The target is a bacterial addiction module toxin of the RelE/StbE family.

Target sequence: MLKIKYHNLFKKDFKKLVKNGFDDSLLSEVITTLRKQEPLEPKYKDHSLKGKWKPHRECHIKPDVLLVYLIKDDTLILSRLCSHSDL

Starting antibody Fv, with heavy (HC) and light (LC) chains each numbered sequentially: VH: EVQLVQSGAEVKKPGSSVKVSCKASGGTDDIYVTSWVRQAPGQGLEWMGGIITFIDLANYAQKFQGRVTITADESTSTAYMELSSLRSEDTAVYYCARQAIFNRLPTFKSWGQGTLVTVSS VL: NFMLTQPHSVSESPGKTVTISCTRSSGSITLKYIYWYQQRPGSAPTTVIYRDKDRPSGVPDRFSGSIDSSSNSASLTISGLKTEDEADYYCQSDGEQRYVEVFGGGTKLTVL

Every structure and binding effect described here is a computational prediction, not a measurement.

What do HC p.Asn103Ser and p.Arg104Thr do in CDR-H3? The candidate is predicted to bind more tightly and becomes the reference, on which further mutations are made. HC Arg104 rests against target Thr32, whereas threonine meets target Ser28 and Glu29 and forms a backbone hydrogen bond with Thr32. HC position 103 stays marginal. Elsewhere, HC Asp30 gains a salt bridge to target Arg35, and HC Phe54 reaches target Tyr6 and Phe10, so smaller side chains may let neighbouring loops settle closer.

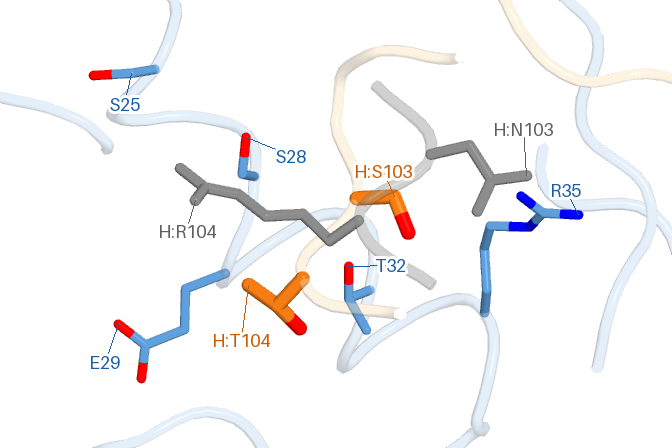
HC p.Asn103Ser and p.Arg104Thr near target Ser28, Glu29 and Thr32, with old side chains gray, new ones orange and target residues blue. These views use one predicted model apiece and draw its polar contacts as dashes; the text counts only contacts that most of the models share.

How do HC p.Asp29Leu and p.Phe102His fare? Binding is predicted to be much weaker. HC Phe102 lies against target Phe14, Asp24, Leu27 and Ile31, but histidine only grazes Ser28 and Arg35, probably being too polar for that largely hydrophobic patch. HC position 29 also loses its faint contact with target Lys3 and Ile4.

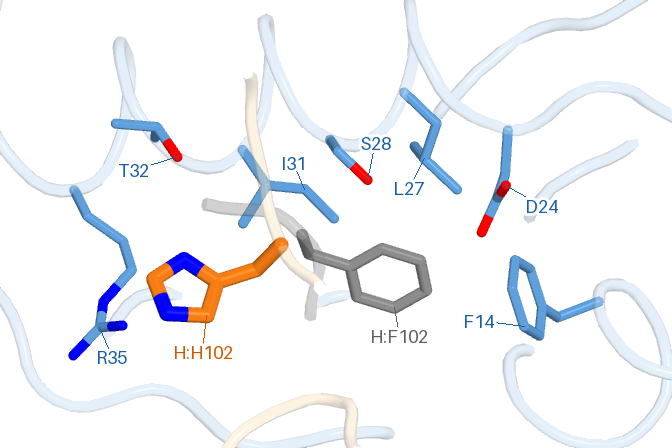
HC p.Phe102His with target Phe14, Leu27, Ser28, Ile31 and Arg35.

What happens with HC p.Phe102Arg and LC p.Arg98His? The pair is predicted to be strongly deleterious, and no reliable binding arrangement emerges. Plausible causes are a charge placed against the hydrophobic patch and removal of the salt bridge from LC Arg98 to target Asp24.

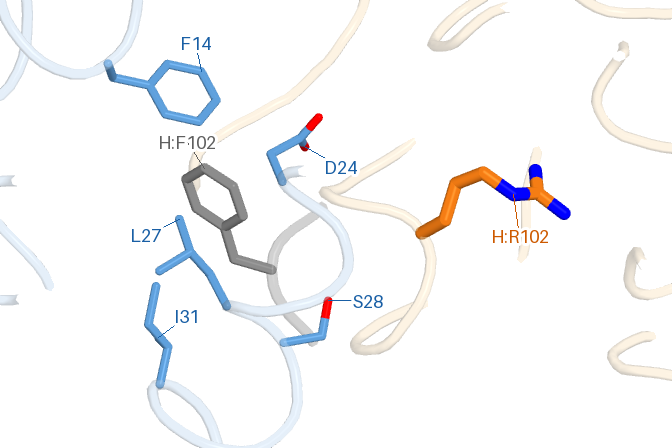
HC p.Phe102Arg overlaid on the reference pose, near target Phe14, Asp24 and Leu27.

What follows from HC p.Ile55Trp with LC p.Tyr99Asn? This candidate is predicted to bind far more weakly. In CDR-H2, tryptophan still touches target Phe14 and Lys15, but lacks isoleucine's contact with Lys11 and backbone hydrogen bond to Lys15. In CDR-L3, the shorter asparagine gives up tyrosine's hydrogen bond to target Asp24. The binder shifts, perhaps to accommodate the bulky indole.

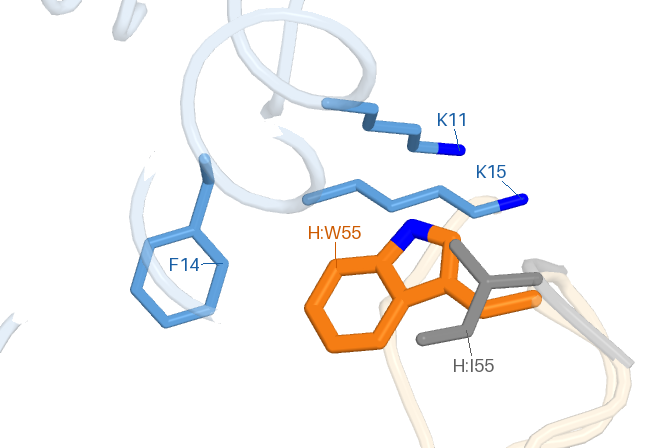
HC p.Ile55Trp beside target Lys11, Phe14 and Lys15, with the old binder overlaid on the new pose.

How does CDR-H3 respond to HC p.Ser103Tyr and p.Leu105Val? Weaker binding is predicted. Tyrosine settles against target Ser28, while HC Thr104 loses both that contact and its hydrogen bond to target Thr32. Valine, shorter than leucine, no longer reaches target Met1. Either mutation could be responsible.

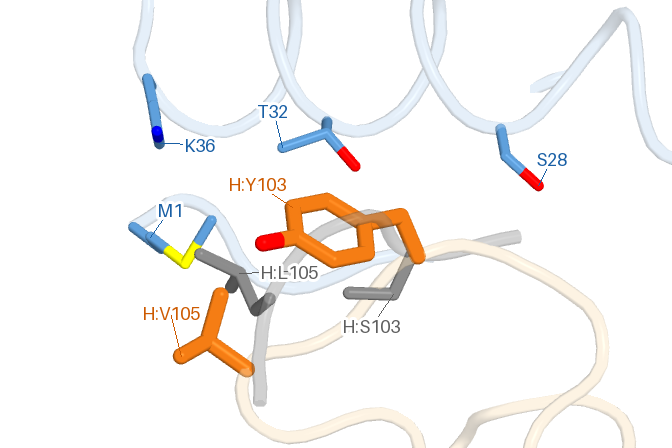
HC p.Ser103Tyr and p.Leu105Val with target Met1, Ser28 and Thr32.

What about HC p.Phe102Trp with LC p.Tyr99Asp? Together they are predicted to be deleterious. Tryptophan keeps the hydrophobic patch, adds target Tyr6 and hydrogen-bonds to Asp24, but the binder moves and HC Phe54 leaves target Phe14. LC Asp99 loses tyrosine's hold on target Asp24, where like charges may repel, so tryptophan's own effect is unresolved.

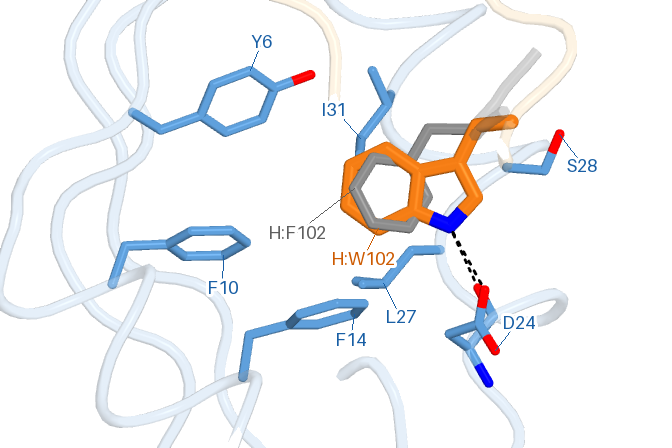
HC p.Phe102Trp among target Tyr6, Phe14, Asp24, Leu27 and Ile31.

What is the effect of HC p.Ser103Glu and p.Leu105Trp? The candidate is predicted to bind more weakly. Glutamate only brushes target Arg35, and tryptophan, despite its size, fails to keep leucine's contact with target Met1. HC Thr104 again loses its interactions with target Ser28 and Thr32, suggesting that the added bulk rearranges the loop.

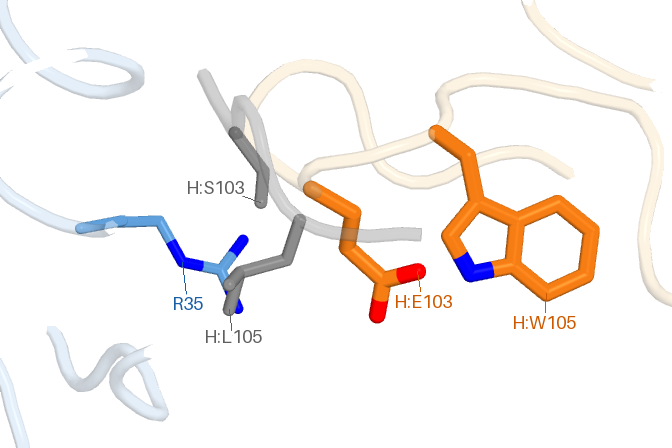
HC p.Ser103Glu and p.Leu105Trp near target Arg35, with the old binder overlaid on the new pose.

Where do HC p.Ile31Leu and p.Phe54Met lead? They are predicted to be neutral, and the reference stays. HC Phe54 contacts target Tyr6, Phe10, Lys11 and Phe14, while methionine merely skims Lys11. In CDR-H1, leucine keeps target Tyr6 and adds Phe14, which may compensate. The hydrogen bond from HC Thr104 to target Thr32 disappears here too, so its loss need not be costly.

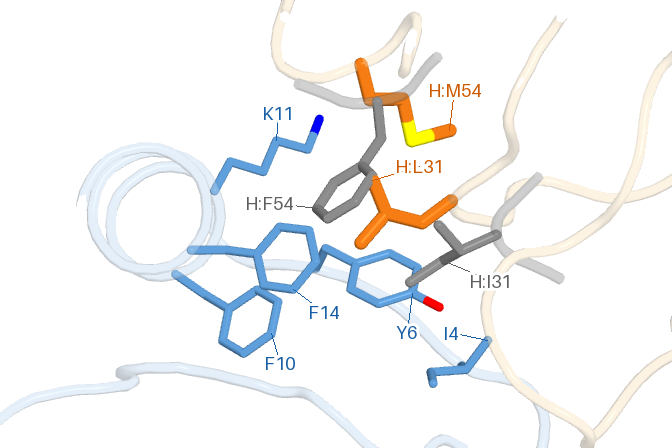
HC p.Ile31Leu and p.Phe54Met with target Tyr6, Phe10, Lys11 and Phe14.

How do HC p.Ile52Met and LC p.Tyr99Trp compare with the reference? They are predicted to weaken binding. Methionine reaches target Phe14 from a position that had no stable contact, and tryptophan leans on target Val18 instead of hydrogen-bonding to Asp24. The new hydrophobic contacts may not repay the loss of tyrosine's polar interaction.

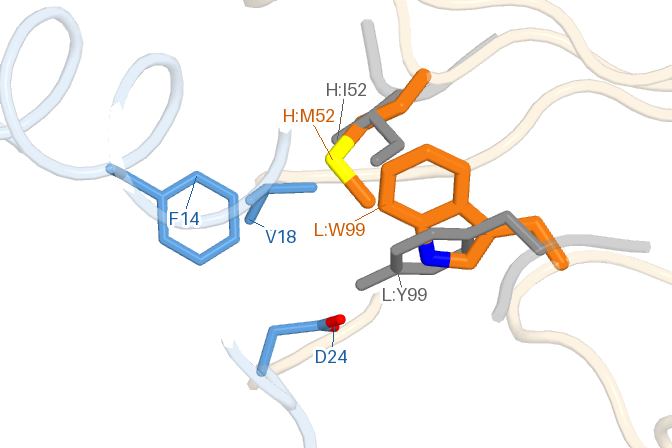
HC p.Ile52Met and LC p.Tyr99Trp with target Phe14, Val18 and Asp24.

What do HC p.Phe54Gly and p.Ile55Pro do to CDR-H2? Much weaker binding is predicted. Glycine keeps none of the ring's contacts, proline retains only packing against target Lys15, and the binder shifts. Proline has no backbone NH and glycine adds flexibility, so the loop probably loses its shape along with its hydrophobic surface.

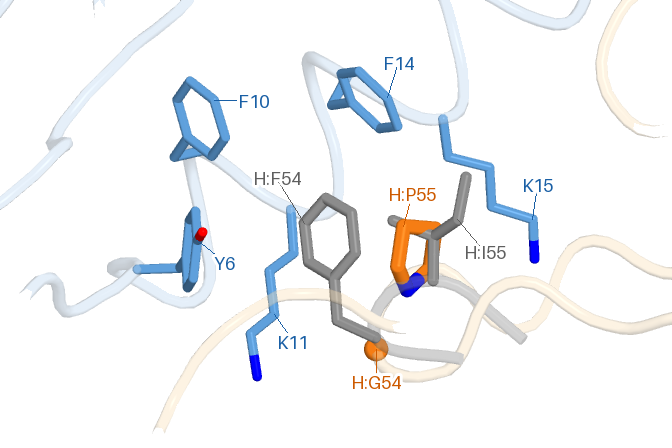
HC p.Phe54Gly and p.Ile55Pro facing target Tyr6, Lys11, Phe14 and Lys15.

What comes of HC p.Phe54Tyr with p.Ser103Tyr? The combination is predicted to be deleterious. In a shifted pose, HC Tyr54 keeps only target Lys11, HC Tyr103 makes glancing contacts, and the salt bridge from HC Asp30 to target Arg35 breaks. A hydroxyl may suit the target's aromatic cluster poorly, although HC Tyr103 also features in an earlier setback.

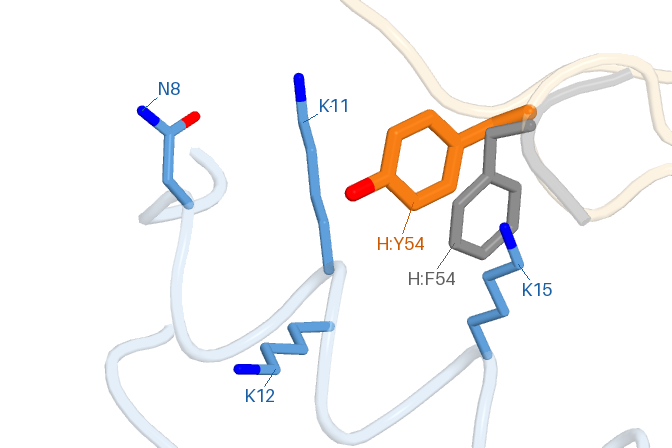
HC p.Phe54Tyr near target Asn8, Lys11, Lys12 and Lys15, with the old binder overlaid on the new pose.

How do HC p.Phe54Leu and p.Ile55Gln perform? The candidate is predicted to bind far more weakly and cannot be placed on the target with confidence. Both original residues cover target Phe14, so removing the ring while making its neighbour polar plausibly undermines this hydrophobic contact.

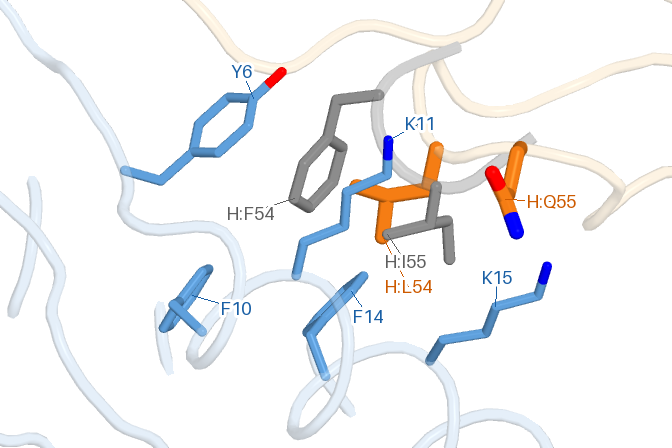
HC p.Phe54Leu and p.Ile55Gln overlaid on the reference pose, by target Tyr6, Phe14 and Lys15.

What results from HC p.Asp30Gly and p.Ser103Glu? Predicted binding weakens. Glycine removes the CDR-H1 salt bridge to target Arg35, and the new glutamate supplies no replacement, only grazing target Thr32. Where the negative charge sits may therefore matter, though the two effects cannot be separated.

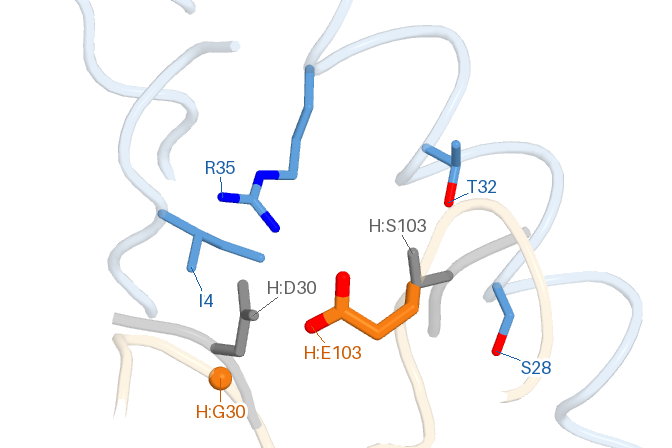
HC p.Asp30Gly and p.Ser103Glu with target Ser28, Thr32 and Arg35.

How does CDR-H1 take HC p.Thr28Ser and p.Ile31Glu? The pair is predicted to be beneficial, and both mutations join the reference. HC position 28 has no lasting contact before or after, and glutamate lies against target Tyr6 as isoleucine does. LC Arg98 gains packing on target Asp24, while HC Phe54 loses target Phe10 and HC Thr104 loses target Ser28. These contacts do not clearly explain the gain.

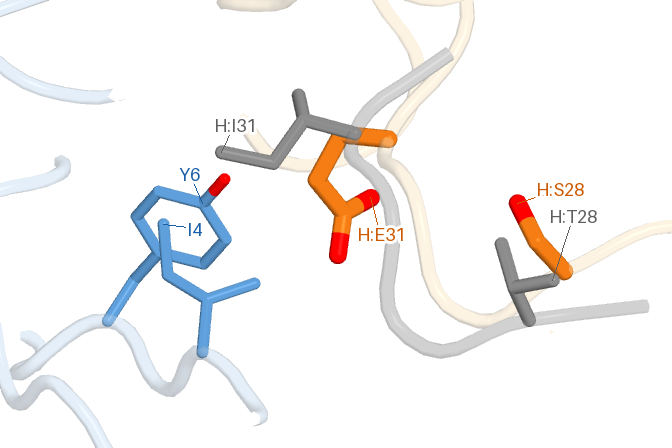
HC p.Thr28Ser and p.Ile31Glu near target Ile4 and Tyr6.

What do LC p.Leu31Ser and p.Arg98Pro bring? Tighter binding is predicted, making this candidate the reference. LC Arg98 gives up its salt bridge to target Asp24, and proline instead nestles against target Val18, Gly21 and Phe22. Its compact nonpolar ring probably suits that surface. LC position 31 holds no stable contact in either form, but an indirect contribution remains possible.

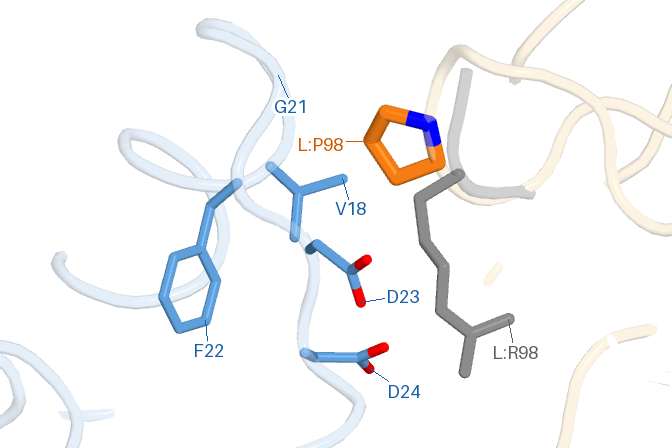
LC p.Arg98Pro with target Val18, Gly21, Phe22 and Asp24.

What happens when HC p.Phe102Glu accompanies p.Thr104Ser? The mutations are predicted to be strongly deleterious, leaving no dependable pose. In the current reference, HC Phe102 sits among target Tyr6, Phe14, Leu27, Ser28 and Ile31, and HC Thr104 touches target Met1, Thr32, Arg35 and Lys36. Burying a carboxylate in the ring's place is probably costly, and losing threonine's methyl group may add to that.

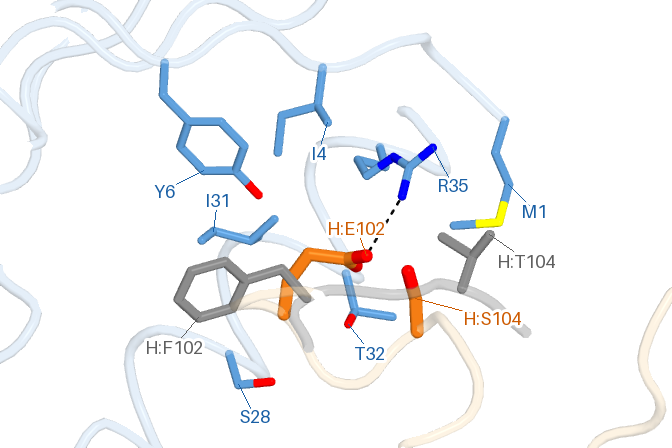
HC p.Phe102Glu and p.Thr104Ser with target Met1, Tyr6, Ile31, Thr32 and Arg35.

How do HC p.Ile55Lys and p.Ser103Met turn out? Binding is predicted to be far weaker, and the modelled complex is too uncertain to read. HC Ile55 lies against target Lys11, Phe14 and Lys15, where another positive charge would probably be repelled. Methionine also adds bulk where serine scarcely meets the target.

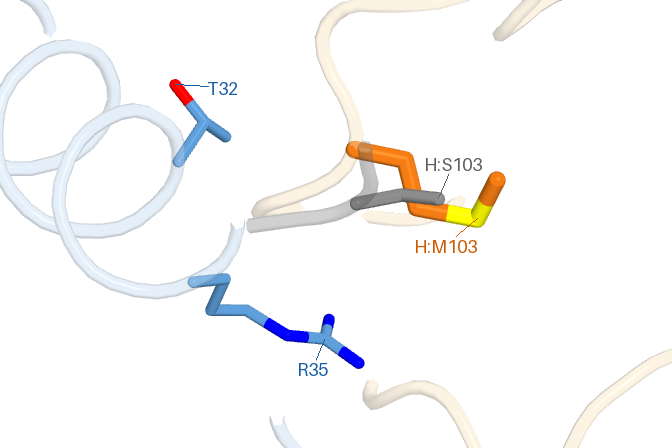
HC p.Ser103Met overlaid on the reference pose, near target Thr32 and Arg35.

What is the effect of HC p.Ile55Leu with p.Phe102Pro? This candidate is predicted to bind much more weakly, again without a trustworthy pose. Proline removes the aromatic ring and may disrupt the backbone hydrogen bond from HC Phe102 to target Arg35. Leucine is the milder change, but its different branching could also matter beside target Phe14.

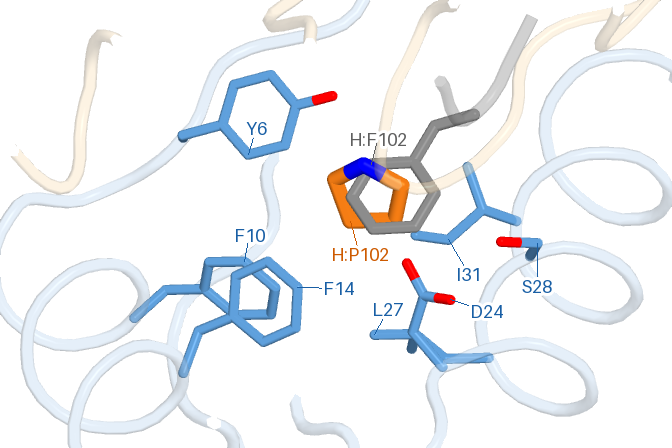
HC p.Phe102Pro with target Tyr6, Phe14, Leu27 and Ile31.

The best design overall carries HC p.Thr28Ser, p.Ile31Glu, p.Asn103Ser and p.Arg104Thr, together with LC p.Leu31Ser and p.Arg98Pro. It is predicted to bind much more tightly than the starting Fv, with a confidently modelled interface.

Its sequence: VH: EVQLVQSGAEVKKPGSSVKVSCKASGGSDDEYVTSWVRQAPGQGLEWMGGIITFIDLANYAQKFQGRVTITADESTSTAYMELSSLRSEDTAVYYCARQAIFSTLPTFKSWGQGTLVTVSS VL: NFMLTQPHSVSESPGKTVTISCTRSSGSITSKYIYWYQQRPGSAPTTVIYRDKDRPSGVPDRFSGSIDSSSNSASLTISGLKTEDEADYYCQSDGEQPYVEVFGGGTKLTVL

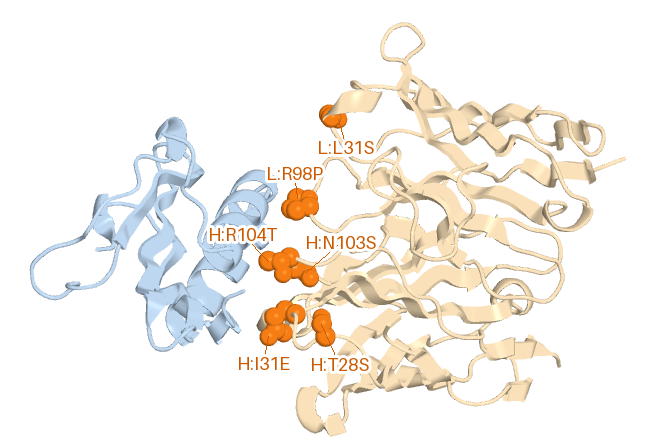
The final complex, with the target pale blue, the binder pale orange and side chains that differ from the start as orange spheres.

The predictions favor a binder that covers the hydrophobic surface around target Phe14 from both CDR-H3 and CDR-H2. That means phenylalanine at HC 102, reaching target Tyr6, Leu27 and Ile31, and isoleucine at HC 55, with its backbone hydrogen bond to target Lys15. Phenylalanine suits HC 54, although methionine is tolerated alongside HC Leu31. HC Leu57 extends the cover to target Val18 and Lys19.

Around this core, they favor small residues at HC 103 and 104, proline at LC 98, and polar partners for the target's charges: HC Asp30 for Arg35, LC Lys32 for Asp23 and LC Tyr99 for Asp24. They disfavor histidine, charged residues or proline at HC 102, larger side chains at HC 103, and replacement of HC Ile55 or LC Tyr99. Because the mutations come in pairs, each preference for a single position remains an inference.